The target is a nucleotidyltransferase domain-containing protein from Burkholderiales.

Target sequence: MGRSDLDVTLILTREPTLQDNQAIESVRLSLESRHPEVTKVDFDVGYLADVHAPENLCKWGFWLKHHCRCVYGNDLSNQFALFKPSRLIARAVNGDFPDVLAAYAQSIEAEKNDILTERLKRGASRKLIRATNVLRLVDALSWPESLEEHVDHFLVIYPEMQPQIAFFLCQQQVSDSDQGDFVEWLRFFSAWMQRQI

Starting nanobody, numbered sequentially along the chain: QVQLQESGGGLVQAGGSLRLSCAVSGITVSSAYMYWYRQAPGKQRELVAIITKKGKTIYADSAKGRFTISRDNTKNTVYLQMDNLKPEDTAVYYCNALYRPEAYWGQGTQVTVSS

Predicted complex (target, then binder):
Amino acid sequence: MGRSDLDVTLILTREPTLQDNQAIESVRLSLESRHPEVTKVDFDVGYLADVHAPENLCKWGFWLKHHCRCVYGNDLSNQFALFKPSRLIARAVNGDFPDVLAAYAQSIEAEKNDILTERLKRGASRKLIRATNVLRLVDALSWPESLEEHVDHFLVIYPEMQPQIAFFLCQQQVSDSDQGDFVEWLRFFSAWMQRQI
Amino acid sequence: QVQLQESGGGLVQAGGSLRLSCAVSGITVSSAYMYWYRQAPGKQRELVAIITKKGKTIYADSAKGRFTISRDNTKNTVYLQMDNLKPEDTAVYYCNALYRPEAYWGQGTQVTVSS
């Protein structure tokens, strides 16, 4: 029924223990059960030392400055200057796409439940489309905000890939249980993207 | 070898209808994801409609309620029925097949909607 996810960023004062992670998951599940108006609750968990690490500037600094609104605690985004879109940021955010998409492909191949398979296909498709941003032009001035904007930016550079990326964009609306085609094309598109880098 | 040939384009007055056909050879239409795209002068090519291997249909917002994609497996042909046409529908319309892992395109057919 609901079409909205709730994404919450949690920055702990210390590195989470196993018990902390179990408690966080228990809270996430409780919130999902109490709030049917959202499709799901997702937590992005970090901790202060990790957020402040210089190597995480393009990941945590970018995320906190540009994609979050502080609703509790100290507003950590005040520690960061505004970020300009760049390939460095795109690779920090989505450079893991080969491993992530491979894991999706394996999960889809193994899944026997049609509803879960369709959820996995939608997730894989969203990741793939957002990951095309790693192929952005060096002097691009904007950051895509929607899947459609990601596709538009990608097609300026790679118009020949229009049918392939459209296939993935349409997975958001179409329930199609042909897992073999999806996995084969996911792997091909991921490999193709890797060759463009 | 896979070939696609569009037909049925032409000049029509606003509010009118046209039916585009895409004759396919080299594959069966039910073995591919079949698309209609269009490209107006000076604009990027845009998706209009999809029919999946299993026959499910998806439409761009600009086409919903006015256009219908269908196929006839015995004629190996995909159709785009376009009703209530508007001047902004003026474009070259392309048929496309996405079939393992290749995309195949037709040559396009011109649709012109006069006001």
């Amino acid at each position: 029924m609901g079409r909205s996810d709730l994404d919450v960023t949690l920055i702990l004062t210390r590195e989470p223990t196993l018990q902390d992670n179990q408690a966080i998951e228990s809270v996430r599940l409780s919130l999902e059960s109490r709030h049917p108006e959202v499709t799901k609750v997702d937590f992005d968990v970090g901790y202060l030392a990790d957020v402040h690490a210089p190597e995480n500037l393009c990941k945590w600094g970018f995320w906190l400055k540009h994609h979050c609104r502080c609703v509790y605690g100290n507003d950590l985004s005040n520690q960061f200057a505004l970020f300009k879109p760049s390939r460095l940021i795109a690779r920090a955010v989505n450079g893991d796409f080969p491993d992530v998409l491979a894991a999706y492909a394996q999960s889809i191949e193994a899944e026997k439940n049609d509803i879960l398979t369709e959820r996995l296909k939608r997730g894989a498709s969203r990741k793939l489309i957002r990951a095309t941003n790693v192929l952005r032009l060096v002097d691009a001035l904007s950051w895509p905000e929607s899947l459609e904007e990601h596709v538009d930016h990608f097609l300026v550079i790679y118009p020949e890939m229009q049918p392939q990326i459209a296939f993935f964009l349409c997975q958001q609306q179409v329930s199609d249980s042909d897992q073999g085609d999806f996995v084969e094309w996911l792997r091909f598109f991921s490999a193709w993207m890797q060759r463009q880098i | 070898q896979v070939q696609l040939q569009e037909s049925g384009g032409g000049l029509v007055q606003a509010g009118g209808s046209l039916r585009l056909s895409c004759a396919v050879s080299g594959i069966t239409v039910s073995s591919a994801y079949m698309y209609w795209y269009r490209q107006a002068p000076g604009k990027q090519r845009e998706l209009v409609a999809i029919i999946t291997k299993k026959g499910k249909t998806i439409y761009a917002d600009s086409a919903k309620g006015r256009f219908t994609i269908s196929r006839d497996n015995t004629k190996n042909t995909v159709y785009l029925q376009m009703d209530n046409l508007k001047p902004e529908d003026t474009a070259v319309y392309y048929c496309n097949a996405l079939y393992r892992p290749e995309a195949y395109w037709g040559q396009g057919t011109q649709v012109t909607v006069s006001s």

All structures and binding changes here are computed predictions, not laboratory measurements.

## Design 1: P101Y

Here P101Y in CDR3 raises predicted binding. Proline meets only the target's F188, whereas tyrosine also lies against Q164 and W185, and its backbone hydrogen-bonds to Q164. A broad ring probably suits this aromatic patch. This design becomes the reference.

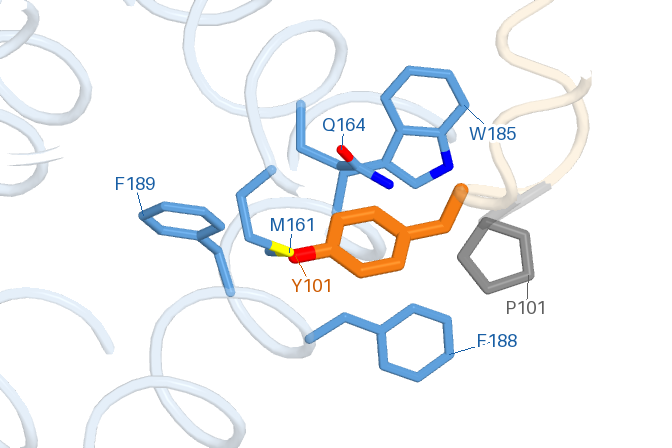
P101Y near target Q164, W185 and F188, with the old side chain gray, the new one orange and target residues blue. In every panel, a dashed line is a polar contact in that particular model; the description keeps to bonds found in a majority of the models.

## Design 2: Y35F and I58T

Y35F with I58T likely makes a tighter binder than the reference. In CDR1, phenylalanine gives up tyrosine's hydrogen bond to the target's P163 backbone and only grazes P163 and A166. In CDR2, threonine keeps target V174 and trades C170 for Q173, a plausible partner for a small polar residue. Neither mutation can be credited alone, and both carry forward.

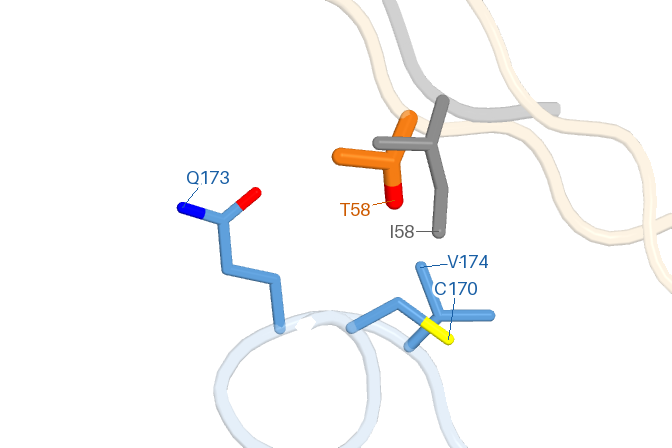
I58T beside target C170, Q173 and V174.

## Design 3: T58D and L98K

With T58D and L98K, the predicted complex weakens sharply. No reliable pose emerges, so the new contacts are unknown. The reference's L98, in CDR3, sits against target P163, Q164, F167 and W185, a largely nonpolar site where a charge could be costly, though the aspartate may also contribute.

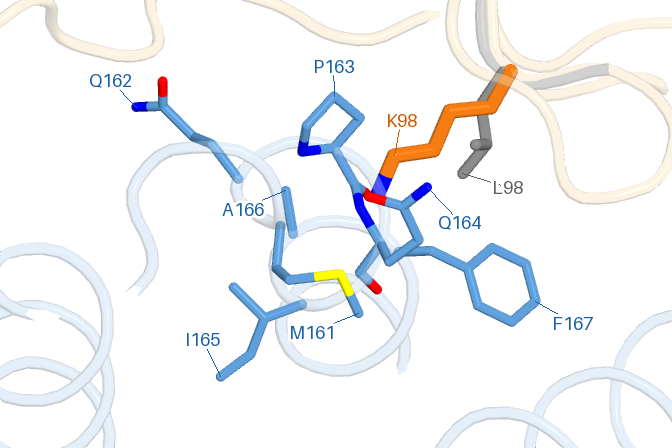
L98K laid onto the earlier design's pose, near target P163, Q164 and F167.

## Design 4: L98F

L98F alone brings a large predicted loss, again without a trustworthy pose. Phenylalanine is hydrophobic like leucine, so the site between target P163, F167 and W185 seems to select for size and shape too.

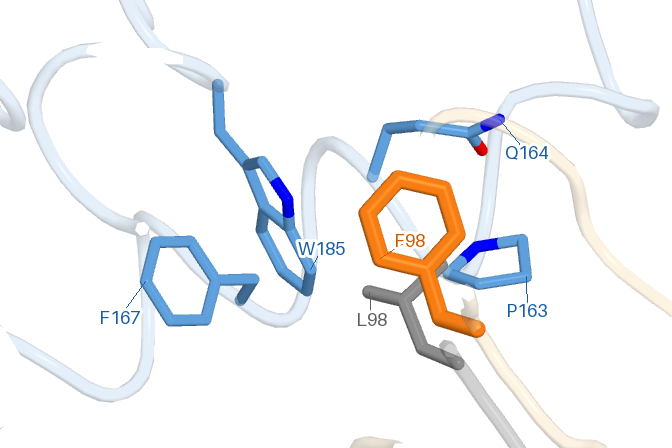
L98F among target P163, Q164, F167 and W185.

## Design 5: T58A and R100D

Here T58A and R100D greatly lower predicted binding. Alanine keeps target Q173 but loses V174, and aspartate in CDR3 lacks even arginine's light touch on target W185. The binder's Y101 also leaves target Q164, and its K53 loses a salt bridge to D178. Added negative charge may suit this acidic surface poorly, but the mutations are not separated.

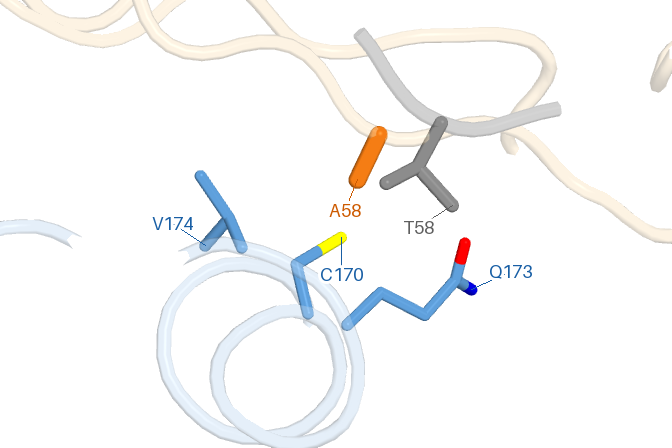
T58A beside target C170, Q173 and V174.

## Design 6: F35Y and Y59R

F35Y with Y59R is expected to bind more tightly than the reference. The restored tyrosine brushes target P163, A166 and now F167. Arginine in CDR2 just reaches target Q173, where Y59 had no lasting contact, and the binder's Y33 picks up target S177. These light contacts do not clearly explain the gain. This is the new reference.

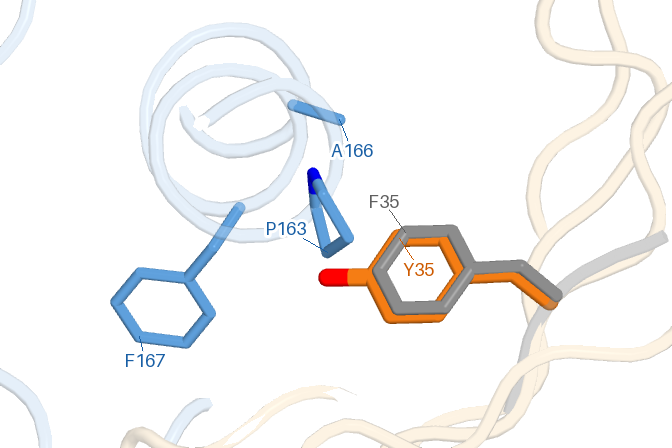
F35Y near target P163, A166 and F167.

## Design 7: K56I and Y101Q

Owing to K56I and Y101Q, the modelled complex weakens greatly and has no dependable pose. In the reference, K56 in CDR2 lies along target V174 and D176, while Y101 covers W185 and F188 and hydrogen-bonds to the F189 backbone. Losing either the positive charge or the ring could be responsible.

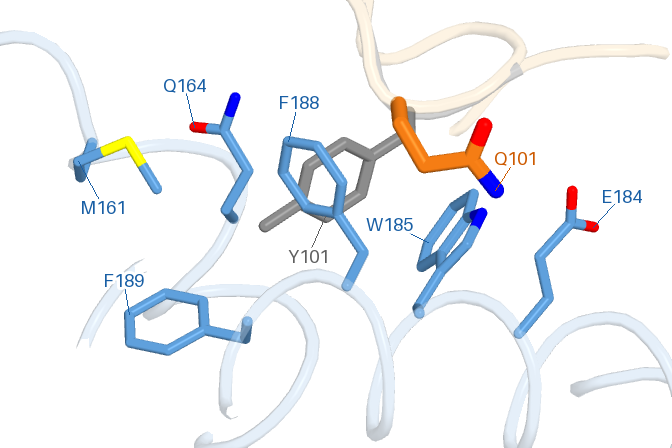
Y101Q near target Q164, W185, F188 and F189.

## Design 8: I50W and T52Y

I50W and T52Y, both in CDR2, give a predicted loss. Tryptophan adds target Q173 to the existing C170 contact. Tyrosine exchanges threonine's hydrogen bond to target D176 for bonds to the C170 and V174 backbone. Meanwhile the binder's Y33 loses target S177, D178 and W185, suggesting that the added bulk unsettles its seating.

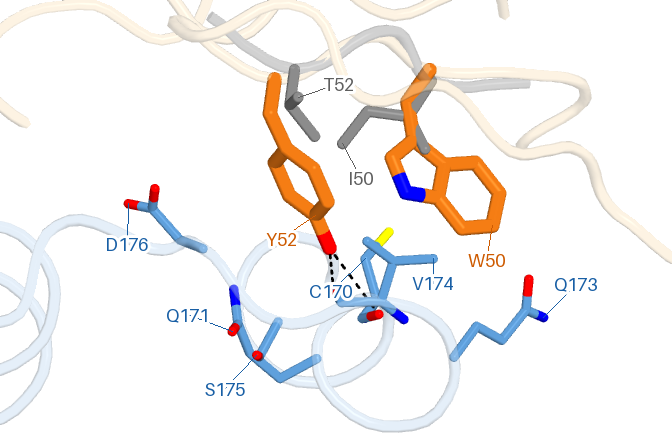
T52Y and I50W beside target C170, Q173, V174 and D176.

## Design 9: I50M

Here I50M improves predicted binding. Methionine rests against target C170, as isoleucine did, but the binder's T58 now also reaches C170 and hydrogen-bonds to Q173. A flexible, unbranched side chain may let its neighbor settle closer. This design becomes the reference.

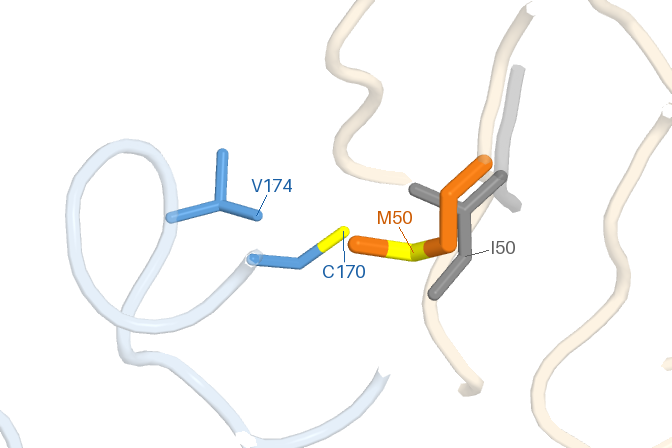
I50M near target C170 and V174.

## Design 10: Y33N

Y33N in CDR1 likely makes a far looser binder, and no convincing pose is found. The tyrosine lies against target F167, S177 and W185 while hydrogen-bonding to D181 and the D178 backbone. Asparagine can hydrogen-bond, but presumably lacks the reach and ring surface to do both jobs.

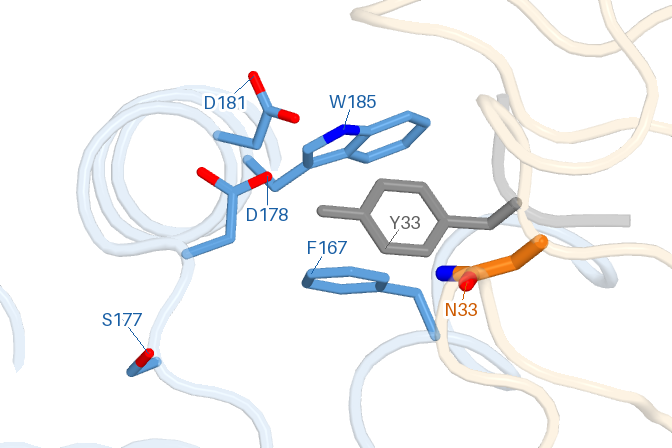
Y33N among target F167, S177, D178, D181 and W185.

## Design 11: T57N

With T57N in CDR2, the predicted complex holds about as well as before. Either residue only skims target V174. The binder's R59 gains a backbone hydrogen bond to target Q173, while T58 loses its bond there and K53 its salt bridge to D178. The reference keeps T57.

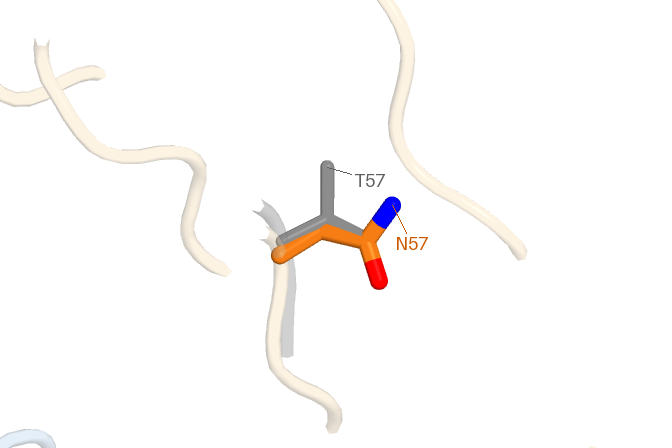
T57N, with no target residue close enough to be drawn.

## Design 12: L98G

L98G produces a large predicted loss. Of leucine's contacts with target P163, Q164, F167 and W185, only a faint one with W185 survives. The binder's Y33 also loses target W185, and Y101 no longer rests against Q164. Leucine apparently both fills this site and supports the flanking tyrosines.

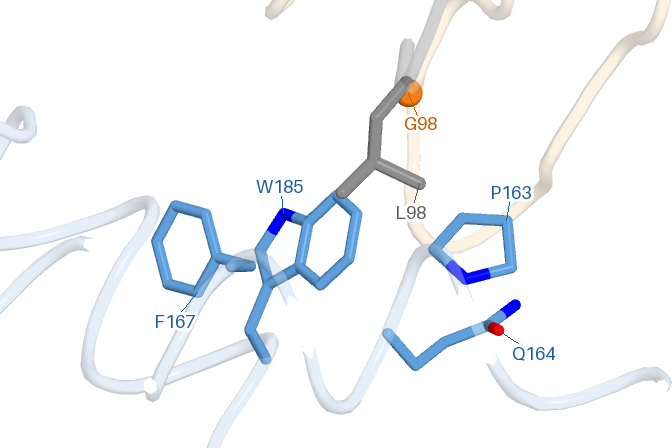
L98G among target P163, Q164, F167 and W185.

## Design 13: Y101M

Here Y101M lowers predicted binding. Methionine keeps target W185, F188 and the backbone bond to Q164, and adds E184, but loses the hydrogen bond to F189. The binder's L98 also slips off target F167. Hydrophobic bulk seems to replace only part of what tyrosine's ring and hydroxyl provide.

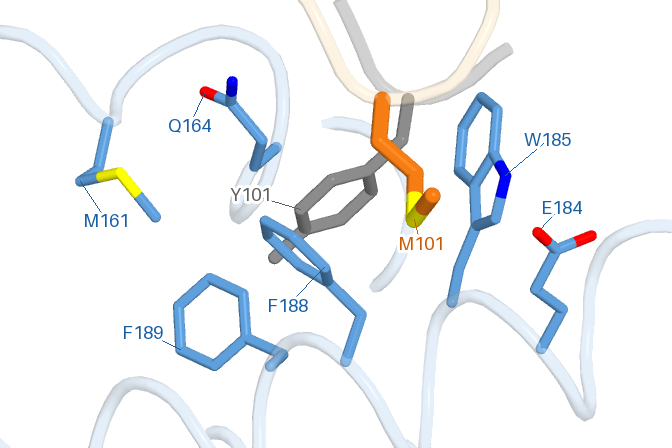
Y101M near target Q164, E184, W185, F188 and F189.

## Design 14: L98T and Y101G

L98T with Y101G is expected to bind far more loosely than the reference. Threonine retains only target W185, and glycine merely brushes E184 and W185. CDR3 thus loses much of its hold on the aromatic patch, consistent with the single mutations at both positions.

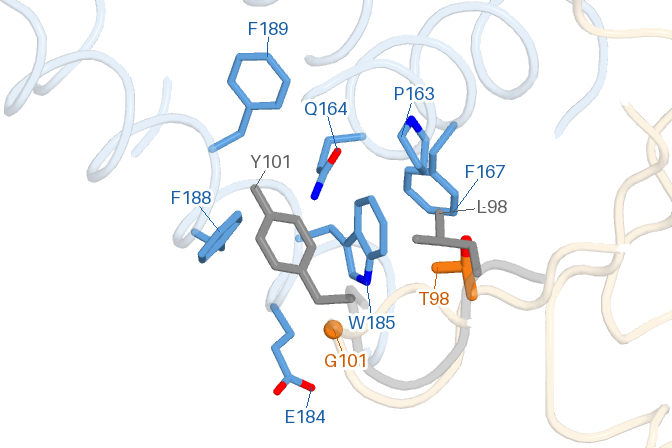
Y101G and L98T near target P163, F167, W185 and F188.

## Design 15: K56Y and R100W

Owing to K56Y and R100W, the predicted complex is much weaker. Tyrosine keeps target D176 but loses V174, tryptophan only grazes E184 and W185, and the binder's Y101 loses its bond to target F189. Both mutations remove positive charge near target acids, a possible cause, though bulk could matter too.

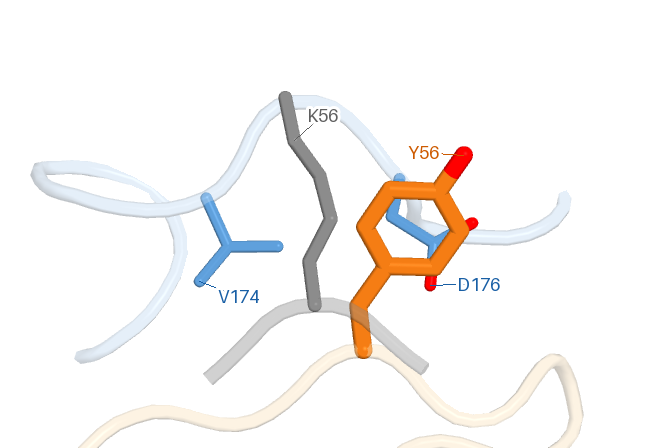
K56Y beside target V174 and D176.

## Design 16: N96Y and Y101Q

N96Y and Y101Q bring a steep predicted loss, with no reliable pose to inspect. The reference's N96, in CDR3, sits against target P163, where tyrosine might be crowded. Glutamine also removes the ring at binder position 101, so the cost of N96Y itself is unknown.

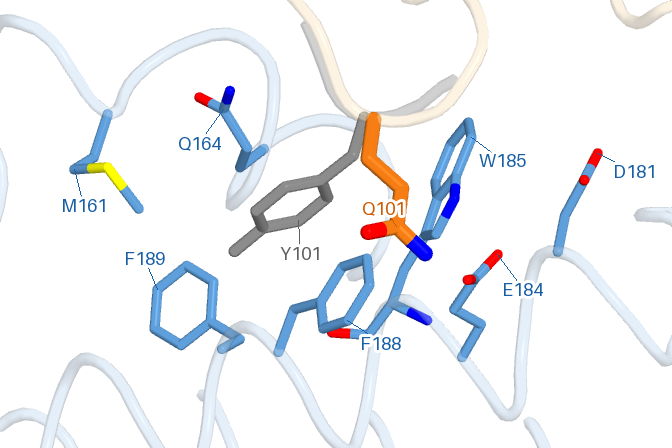
Y101Q laid onto the earlier design's pose, near target Q164, W185, F188 and F189.

## Design 17: Y35S and L98T

Here Y35S and L98T sharply reduce predicted binding. Serine loses tyrosine's contact with target A166, and threonine again holds only W185. Both shorter side chains probably leave gaps against the target's helical surface, although their shares of the loss are unresolved.

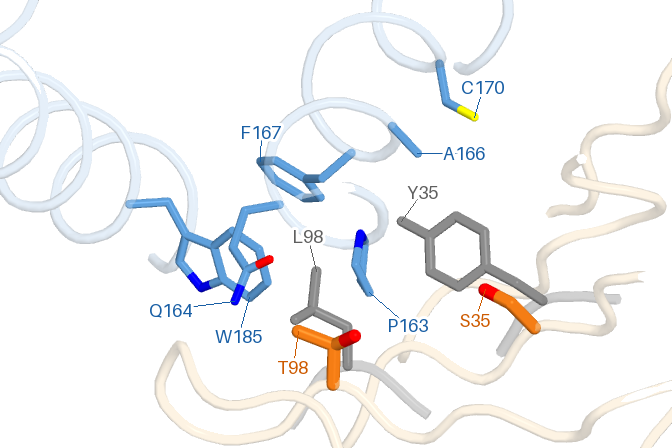
L98T and Y35S near target P163, A166, F167 and W185.

## Design 18: M50I and K56I

M50I with K56I likely makes a much looser binder. The isoleucines keep the old contacts, position 50 with target C170 and position 56 with V174 and D176. However, the binder's T58 loses target C170, and Y33 loses its bond to D178. Reversing I50M should cost something, and removing the charge beside target D176 may add to that.

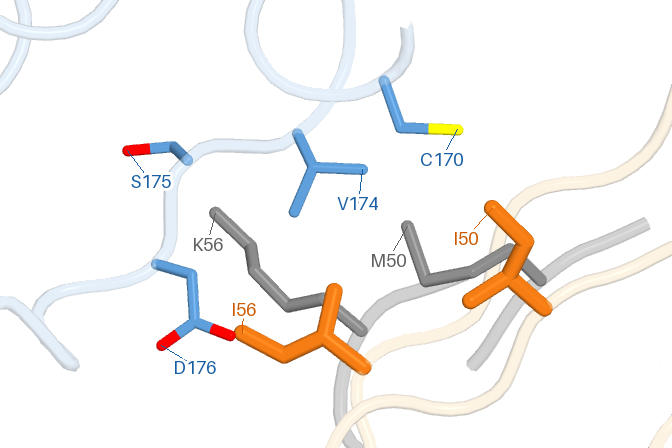
K56I and M50I beside target C170, V174 and D176.

## What the target wants

Design 9 is the best overall. It differs from the start by I50M, I58T, Y59R and P101Y, with far better predicted binding and a confidently modelled interface.

Final sequence: QVQLQESGGGLVQAGGSLRLSCAVSGITVSSAYMYWYRQAPGKQRELVAMITKKGKTTRADSAKGRFTISRDNTKNTVYLQMDNLKPEDTAVYYCNALYRYEAYWGQGTQVTVSS

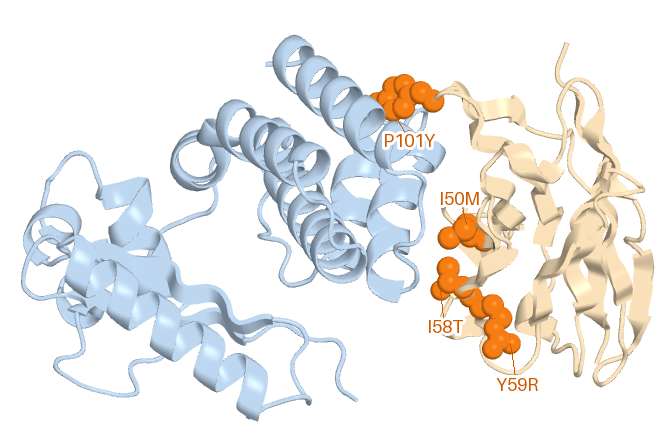
The final complex, with the target pale blue, the binder pale orange and side chains that differ from the start as orange spheres.

The predictions favor binder Y33, L98 and Y101 gathered around target W185. Position 98 wants a medium, branched hydrophobe, as both phenylalanine and glycine fare badly. The tyrosines pair ring contacts with hydrogen bonds, Y33 to target D178 and D181, and Y101 to Q164 and F189.

Beside target C170 and Q173, the models prefer flexible M50 and small, polar T58. Binder T52 hydrogen-bonds to target D176, and K53 pairs with D178 and D181. Binder Y35 meets target A166, while N96, A103 and framework Y37, R45 and W105 cover target Q162 and P163, though most of these go untested. Binder position 57 tolerates asparagine.

The clearest things to avoid are resizing L98 and removing the ring of Y33 or Y101. Paired mutations also argue, less firmly, against large aromatics at binder positions 50 and 52, and against giving up the positive charge of K56 or R100 on this acidic face.